Side-chain replacements in an antibody Fv modelled against a copper-binding protein

The target is a copper-binding protein from Pseudomonas aeruginosa.

Target sequence: MKTRYLYATLLLALTFGAQAETMPGMAMEDMQTQQAAATATAEGTVKAIAPDRASITVAHGAVPTLRWPPMTMRFKITPEQSHGLTVGDRVTFDFRVDAGAASIVAIRRQ

Starting Fv, numbered sequentially along each chain: VH: QVQLQQPGAELVKPGASVKVSCKASGYTFTDFNIYWVKQRPGQGLEWIGRIDPFLDDTNYNQKFKGKATLTVDKSSSTAYMQLSSLTSEDSAVYYCAIPDYPGGRFKFYWGQGTSVTVSS VL: DIVMTQSQKFMSTSVGDRVSVTCKASQNKDGYRAWYQQKPGQSPKALIYSEDERASGVPDRFTGSGSGTDFTLTISNVQSEDLAEYFCQQFGSESNTFGAGTKLELK

Modelled complex:
Amino acid sequence: MKTRYLYATLLLALTFGAQAETMPGMAMEDMQTQQAAATATAEGTVKAIAPDRASITVAHGAVPTLRWPPMTMRFKITPEQSHGLTVGDRVTFDFRVDAGAASIVAIRRQ
Amino acid sequence: QVQLQQPGAELVKPGASVKVSCKASGYTFTDFNIYWVKQRPGQGLEWIGRIDPFLDDTNYNQKFKGKATLTVDKSSSTAYMQLSSLTSEDSAVYYCAIPDYPGGRFKFYWGQGTSVTVSS
Amino acid sequence: DIVMTQSQKFMSTSVGDRVSVTCKASQNKDGYRAWYQQKPGQSPKALIYSEDERASGVPDRFTGSGSGTDFTLTISNVQSEDLAEYFCQQFGSESNTFGAGTKLELK
């Protein structure tokens, strides 16, 4: 209940409307857009790999930073990043969400 | 902008089948699973199942196995739910929905619903 | 599957009151939780996403909260247009379940 410390309150407030003076020329909506594109981390099982290897389907665990539940979804990937992956692999991966698309930033087998 | 277009109403006879459409636009159709939900008048919501439009993979609520069949047509970006052997218990509003990630946060976006009426 | 229980089917209230609609999950599992409002003859309208995030255009008098298996939609300063049915939802993995609903009525 106690407000902890000013710096922590200011950092939490950076996600809400009081940030114009810390980033000249950037409004809160610009900061939200940047935050929406931030990298998140997940782990899961590869369920499918597209024939062109430009996407994979992963049954992933929760993604707390985005408040995503466990689910099975398709992620964009490059053929270079997908090299060596097979269906059934357990993976840990970083991804980014842009305009409704999720793209792998980095991926490794566990 | 994401849109899920459903017909407003379907009037059908007992014992027949009906195929409810859900036409998607404003996103890449194969990127998201499509979920179907039933609501009978004065009652709560029941999910029916989901389909992965990329894999053609389905998962059904056990209650609706044998009643509902989910399919997609990728060329028209349209999902379908077929209901078979219709009875008055199938009279309901049926919704399609997709996950949507505005700002990276998980939300469901819903169609406006199709009212299916089963009558003689 | 996770069962979502709304123990009160009906709640009576007056304009200006504060009411809490509750929903209990059968298991404490990671998942997505949402609240919906439905008025007669209309489609469900999303109020709260991810347990406590208010949907666009939803008045500040609607707040969502939760802890463990207990989830609450609180309506402060109830207005006549808030007389509706309220449903909770749980989604995760292959489970997508709804509470049976709570109908808010005017005294």
């Amino acid at each position: 209940m106690k407000t902890r410390y000013l710096y922590a309150t200011l950092l939490l407030a950076l996600t809400f409307g009081a940030q114009a003076e810390t980033m000249p020329g950037m409004a809160m909506e610009d900061m939200q857009t940047q935050q929406a594109a931030a990298t998140a981390t997940a782990e899961g099982t590869v369920k499918a790999i597209a024939p062109d290897r430009a996407s994979i389907t992963v049954a992933h665990g929760a993604v707390p930073t985005l408040r995503w539940p466990p689910m099975t979804m398709r992620f964009k990937i490059t053929p270079e990043q997908s090299h060596g992956l097979t269906v059934g692999d357990r993976v840990t991966f970083d991804f980014r969400v842009d305009a409704g698309a999720a793209s792998i930033v980095a991926i490794r087998r566990q | 902008q994401v849109q899920l277009q459903q017909p407003g109403a379907e009037l059908v006879k007992p014992g027949a089948s009906v195929k409810v459409s859900c036409k998607a636009s404003g996103y890449t159709f194969t990127d998201f699973n499509i979920y179907w939900v039933k609501q009978r008048p004065g009652q709560g919501l029941e999910w029916i199942g989901r389909i992965d439009p990329f894999l053609d993979d389905t998962n059904y609520n056990q209650k609706f196995k044998g009643k509902a069949t989910l399919t997609v047509d990728k060329s028209s970006s349209t999902a379908y739910m077929q209901l078979s052997s219709l009875t008055s218990e199938d009279s309901a509003v049926y919704y399609c929905a997709i996950p949507d990630y505005p700002g990276g946060r998980f939300k469901f976006y819903w169609g406006q619903g199709t009212s299916v009426t089963v009558s003689s | 599957d996770i069962v979502m229980t709304q123990s009160q089917k009906f709640m009576s209230t007056s304009v200006g009151d504060r009411v809490s609609v509750t929903c209990k999950a059968s298991q404490n599992k990671d998942g997505y939780r949402a609240w919906y409002q439905q008025k007669p003859g209309q489609s469900p309208k999303a109020l709260i996403y991810s347990e406590d995030e208010r949907a666009s255009g939803v008045p500040d008098r609607f707040t969502g909260s939760g802890s463990g298996t207990d989830f609450t939609l609180t309506i402060s300063n109830v207005q006549s247009e808030d007389l509706a049915e309220y449903f909770c939802q749980q989604f995760g993995s292959e489970s997508n379940t709804f509470g049976a609903g709570t109908k808010l009525e005017l005294k």

All structures are computed, and every statement about binding is a prediction from a modelled interface, not a measurement.

The first variant carries heavy-chain Asp31Arg/Gly103Tyr and light-chain Phe91Leu; predicted binding is diminished. Asp31 forms salt bridges with target Arg74 and Lys76, whereas arginine, which shares their charge, lies against target Gly100. Leu91 keeps target Pro69 but loses Met71, and Tyr103 only grazes the target. The Fv adopts a different pose, so the charge reversal is just one plausible cause. The starting design is retained.

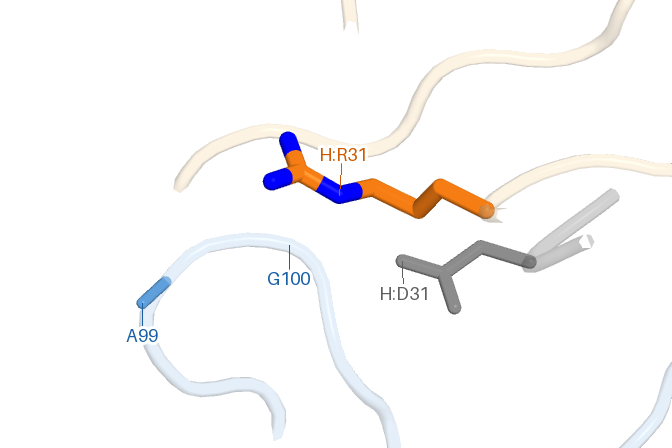
Heavy-chain Asp31Arg near target Ala99 and Gly100, with the old side chain gray, the new one orange and the target's residues blue. Throughout, dashed lines are the polar contacts of just the one model drawn; the discussion ignores those that don't recur across predictions.

The predicted effect of heavy-chain Pro102Ser with light-chain Gly92Trp is an improvement. Gly92 only skirts target Pro69 and Pro70, while tryptophan rests against Pro70, a pairing that suits an aromatic ring. Ser102 brushes target Val97 and Gly100, where proline had no steady contact. Light-chain Asp30 leaves target Pro70, and light-chain Glu94 gains a hydrogen bond to the backbone of target Thr72. Both replacements are carried forward, their separate contributions unknown.

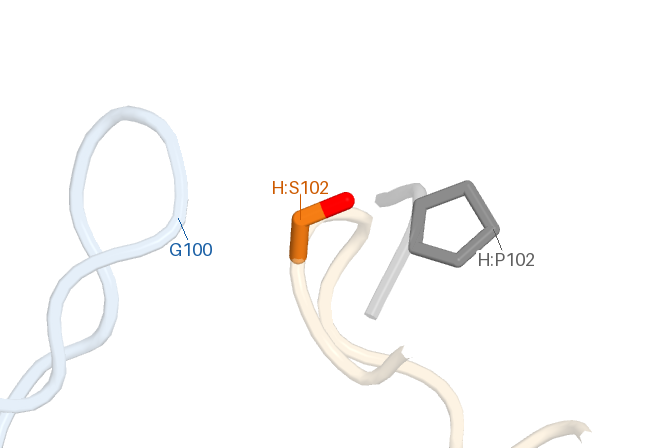
Heavy-chain Pro102Ser beside target Gly100.

The binder bearing light-chain Tyr32Asn/Phe91Leu is predicted to stick far less well than the best design so far. Both positions still touch target Pro69, but position 91 loses target Met71 and the pose shifts. Removing both aromatic rings probably leaves the proline poorly enclosed. Neither replacement is kept.

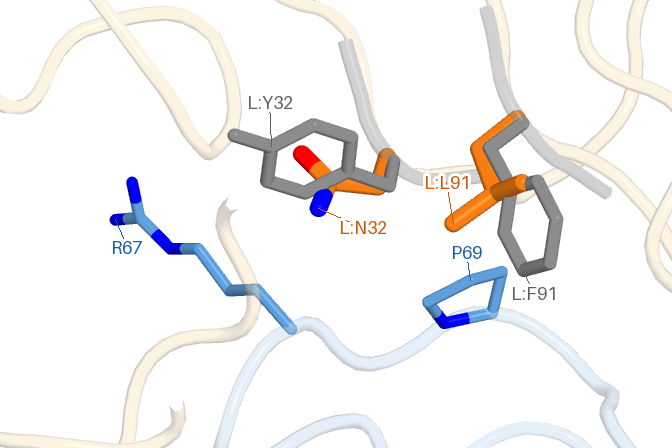
Light-chain Tyr32Asn/Phe91Leu with target Arg67 and Pro69.

With heavy-chain Gly104Lys and light-chain Ser50Asp, predicted binding is preserved. Asp50 retains the serine's contacts with target Arg67 and adds a salt bridge, but light-chain Glu53 loses its own bridge to that arginine. Lys104 gives up the glycine's backbone hydrogen bond to target Trp68, and the pose shifts. Gains and losses appear to cancel, and the variant is set aside.

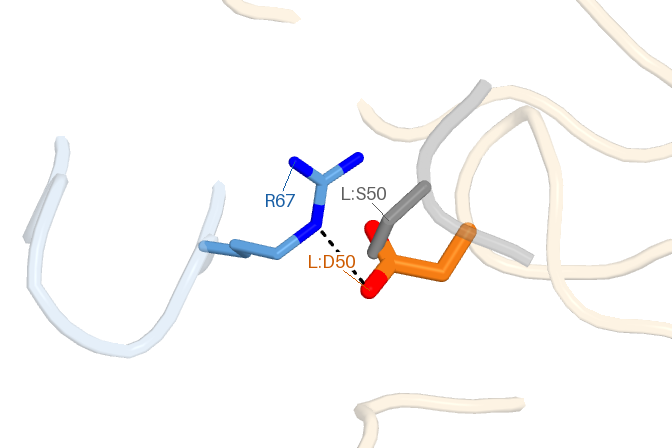
Light-chain Ser50Asp beside target Arg67.

The computed effect of heavy-chain Thr30Leu with light-chain Phe91Ser is a reduction in binding. Leu30 loses the threonine's backbone hydrogen bond to target Arg74. Small, polar Ser91 scarcely reaches target Pro69 and no longer meets Met71, both of which the phenylalanine covers. The Fv settles in a different pose, perhaps for want of these anchors, and the replacements are dropped.

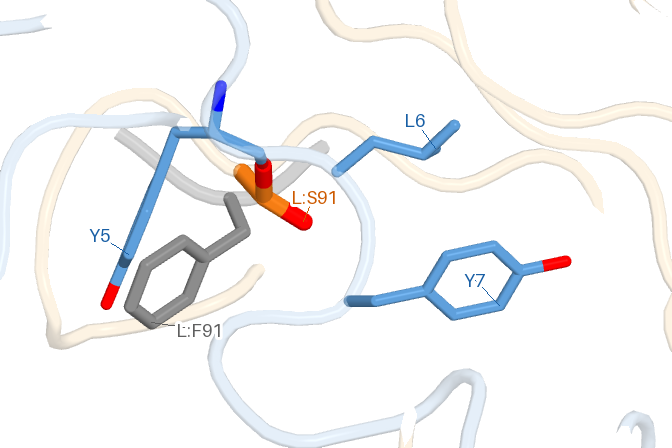
Light-chain Phe91Ser with target Tyr5, Leu6 and Tyr7.

The binder bearing heavy-chain Asp31Asn/Asp52Glu/Tyr101His is expected to bind better than the best design so far. Asn31 trades a salt bridge with target Arg74 for a hydrogen bond to the backbone of target Ala99 and contact with Gly100 and Ala101. The longer Glu52 reaches target Arg74, where aspartate only grazed Thr57, so an acidic group stays near the arginine. His101 meets target Trp68 and Met73 as tyrosine did. Light-chain Glu94 also moves its hydrogen bond from the backbone of target Thr72 to the side chain. The gain belongs to the set, which is carried forward.

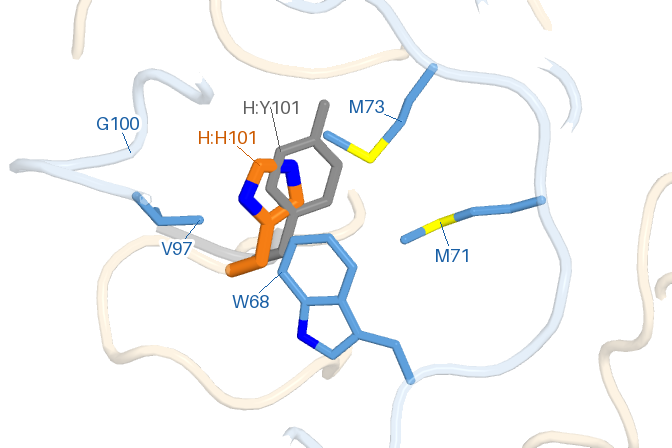
Heavy-chain Tyr101His among target Trp68, Met71, Met73, Val97 and Gly100.

Heavy-chain Arg105Gln is combined with light-chain Glu53Pro; modelled binding is essentially unchanged. Glutamine loses the arginine's contact with target Leu66, and proline cannot maintain the glutamate's salt bridge to target Arg67. These contacts seem dispensable, although removing a positive charge near Arg67 could offset their loss. The variant is not adopted.

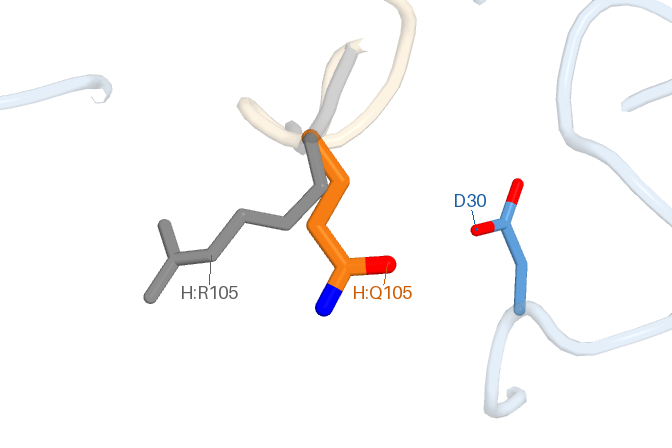
Heavy-chain Arg105Gln and target Asp30.

The predicted effect of heavy-chain Asn31His with light-chain Ser93Met is a large reduction. His31 stays against target Gly100 and Ala101 but lacks the hydrogen bond to Ala99. Met93 keeps the backbone hydrogen bond with target Pro70 and adds side-chain contact, while heavy-chain Phe54 parts from target Ser55. These modest changes do not readily explain so large a drop. Both replacements are discarded.

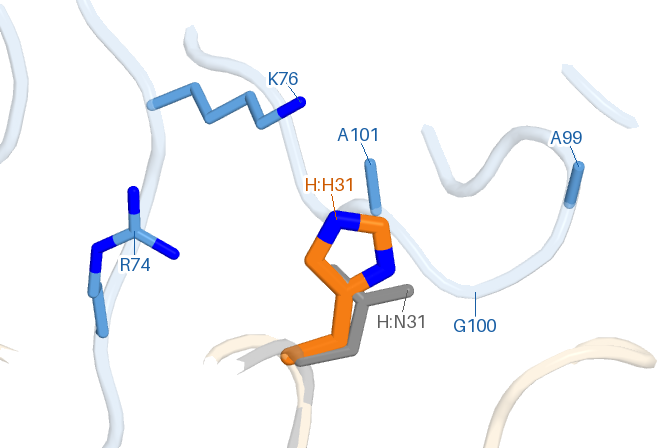
Heavy-chain Asn31His with target Arg74, Lys76, Ala99, Gly100 and Ala101.

The binder bearing heavy-chain Phe54Trp/Leu55Met is predicted to stick about as well as the best design so far. Tryptophan lies against target Ser55 and Arg74 just as phenylalanine does, and methionine adds target Ala48 to the leucine's contact with Ala50. This patch appears to accept conservative nonpolar exchanges without rewarding extra size. Phe54 and Leu55 remain.

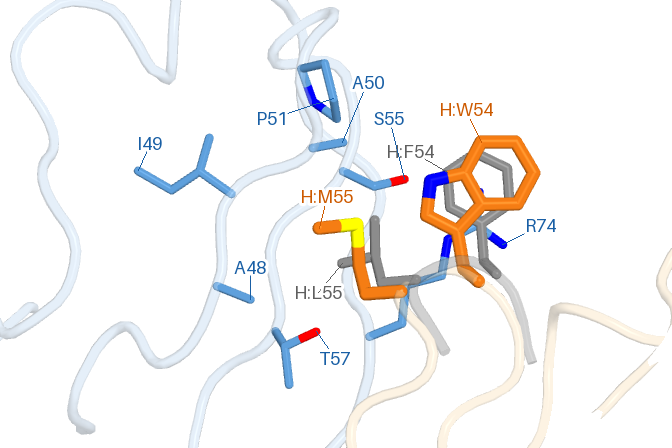
Heavy-chain Phe54Trp/Leu55Met with target Ala48, Ile49, Ala50, Ser55, Thr57 and Arg74.

In the variant with heavy-chain Asn31Gly/Ser102Asp, predicted binding is sharply diminished. Glycine loses the asparagine's hold on target Ala99, Gly100 and Ala101. Asp102 has no steady contact, where serine brushed target Val97, Ala99 and Gly100. Both positions thus let go of the same uncharged stretch, which offers a carboxylate no obvious partner and may need a side chain at 31 to engage it. Neither replacement is retained.

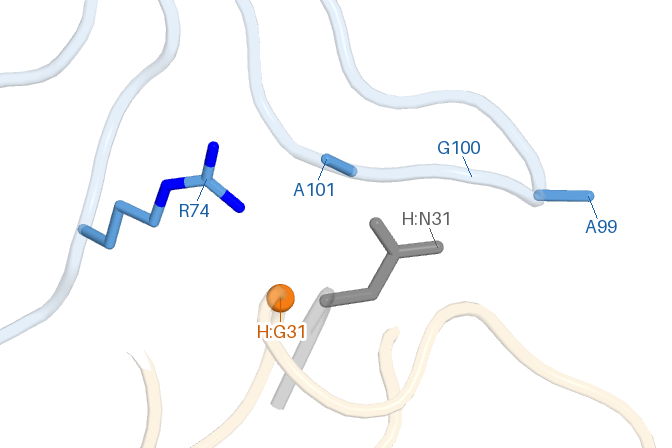
Heavy-chain Asn31Gly with target Arg74, Ala99, Gly100 and Ala101.

The modelled effect of light-chain Gly31Ile/Phe91Leu is an improvement. Ile31, like glycine, only skims target Pro69. Leu91 here holds both target Pro69 and Met71, unlike in the earlier leucine variants, so its fit seems to depend on its surroundings. Heavy-chain Glu52 gains a hydrogen bond to target Thr57 and contact with Met73, and heavy-chain Thr30 adds a side-chain hydrogen bond to target Arg74. Meanwhile heavy-chain Asn31 loses its bond to target Ala99, and light-chain Glu53 its salt bridge to target Arg67. The benefit may therefore be indirect. Both replacements are carried forward.

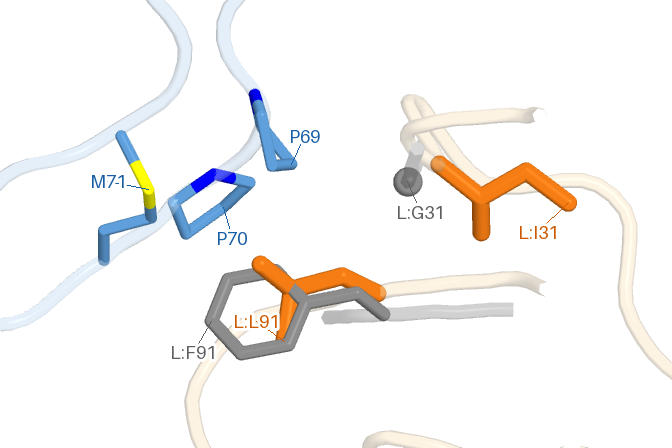
Light-chain Gly31Ile/Phe91Leu with target Pro69, Pro70 and Met71.

The binder bearing heavy-chain Thr30Asn and light-chain Asp30Glu is expected to bind about as well as the best design so far. Asn30 keeps the backbone hydrogen bond to target Arg74 but not the side-chain one, and Glu30 meets target Ala62 as aspartate does. Heavy-chain Glu52 also loses its bond to target Thr57. Neither lost bond seems essential, and the design stays as it is.

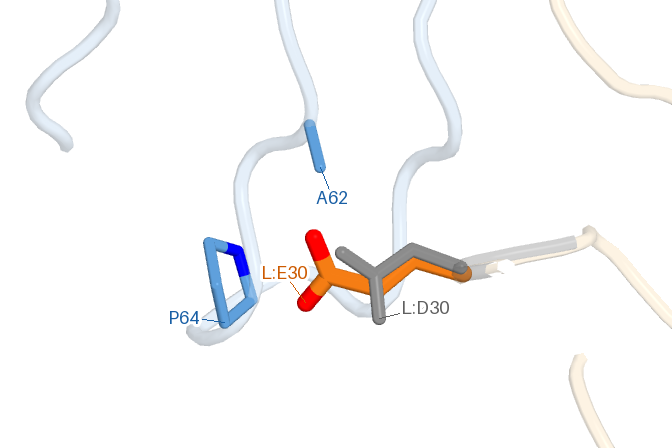
Light-chain Asp30Glu near target Ala62 and Pro64.

With heavy-chain Arg50Lys/Phe106Ser and light-chain Trp92Met, predicted binding is greatly diminished. Before the change, Arg50 touches target Thr72, Phe106 spans target Trp68, Pro69 and Met71, and Trp92 covers target Pro70. The model cannot place the variant reliably, so its new contacts are unknown. Stripping both aromatic rings from this nonpolar surface is a likely cause, though no single replacement can be blamed. All are rejected.

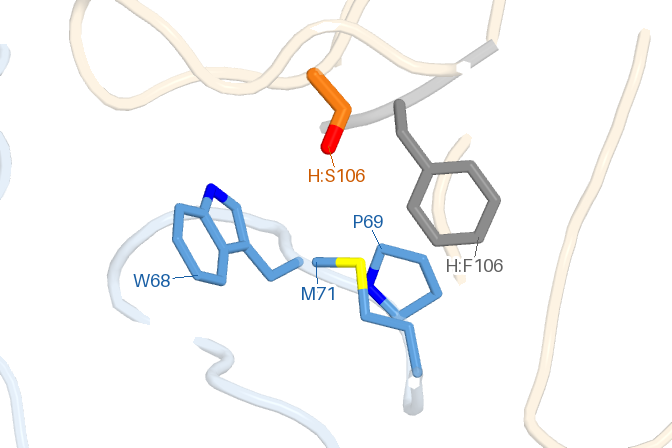
Heavy-chain Phe106Ser with target Trp68, Pro69 and Met71.

The predicted effect of heavy-chain Leu55Val/Phe106Pro is a reduction. Leu55 by now lies across target Ala48, Ile49, Ala50 and Ile56, whereas the shorter valine meets only Ala48 and Thr57. Pro106 keeps target Trp68 but loses Pro69 and Met71. A new salt bridge from light-chain Asp30 to target Arg67 evidently does not make up for the thinner nonpolar contact and lost hydrogen bonds elsewhere. The variant is set aside.

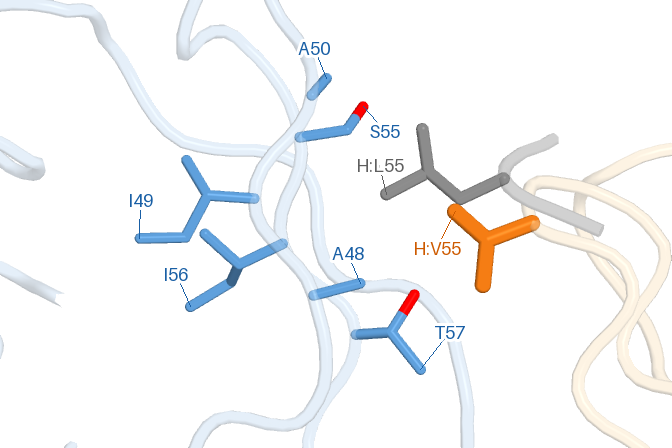
Heavy-chain Leu55Val with target Ala48, Ile49, Ala50, Ser55, Ile56 and Thr57.

The binder bearing heavy-chain Leu55Arg and light-chain Glu94Asp is predicted to stick less well than the best design so far. Arg55 keeps target Ala48 and forms a hydrogen bond with Thr57, but leaves Ile49, Ala50 and Ile56, a patch probably better matched by an uncharged side chain. The shorter Asp94 loses the glutamate's hydrogen bond to target Thr72, and heavy-chain Glu52 parts from target Thr57 and Met73. Neither replacement is kept.

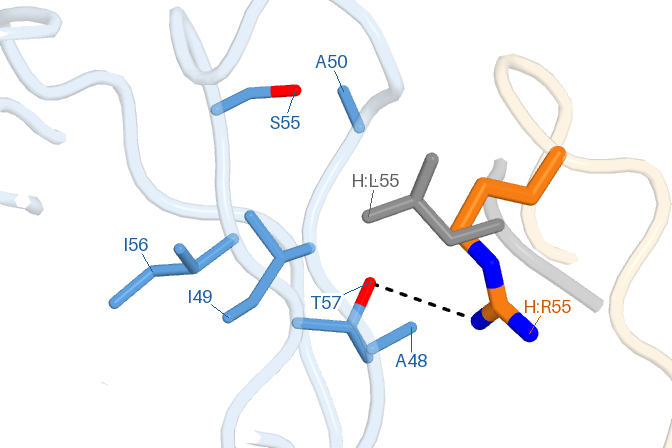
Heavy-chain Leu55Arg with target Ala48, Ile49, Ala50, Ser55, Ile56 and Thr57.

The best design overall carries heavy-chain Asp31Asn/Asp52Glu/Tyr101His/Pro102Ser and light-chain Gly31Ile/Phe91Leu/Gly92Trp. It is predicted to bind far better than the start, with a confidently modelled interface.

Final sequence: VH: QVQLQQPGAELVKPGASVKVSCKASGYTFTNFNIYWVKQRPGQGLEWIGRIEPFLDDTNYNQKFKGKATLTVDKSSSTAYMQLSSLTSEDSAVYYCAIPDHSGGRFKFYWGQGTSVTVSS VL: DIVMTQSQKFMSTSVGDRVSVTCKASQNKDIYRAWYQQKPGQSPKALIYSEDERASGVPDRFTGSGSGTDFTLTISNVQSEDLAEYFCQQLWSESNTFGAGTKLELK

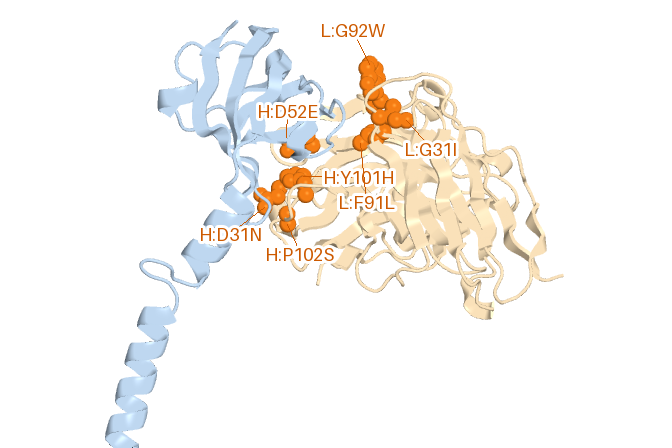
The whole final complex, with the target pale blue, the binder pale orange and side chains that differ from the start as orange spheres.

The predictions favor, above all, broad nonpolar cover of target Trp68 through Met71. That means aromatic rings at heavy-chain 106 and light-chain 32 and 92, and a hydrophobic residue at light-chain 91 that reaches both target Pro69 and Met71. Heavy-chain 101 accepts tyrosine or histidine against target Trp68. At the neighboring patch, they favor an aromatic ring at heavy-chain 54 against target Arg74, and leucine or methionine at heavy-chain 55 over target Ala48 and Ala50.

Among polar residues, the predictions favor heavy-chain Asn31 beside target Gly100 and Ala101, heavy-chain Glu52 beside target Thr57 and Arg74, and light-chain Glu94 reaching target Thr72. Light-chain Asp52 keeps a salt bridge to target Arg67, but further bridges to that arginine bring no evident advantage. With the caution that every replacement was tested alongside others, the predictions argue against small or polar residues in place of the nonpolar anchors, against valine or arginine at heavy-chain 55, and against arginine, histidine or glycine at heavy-chain 31.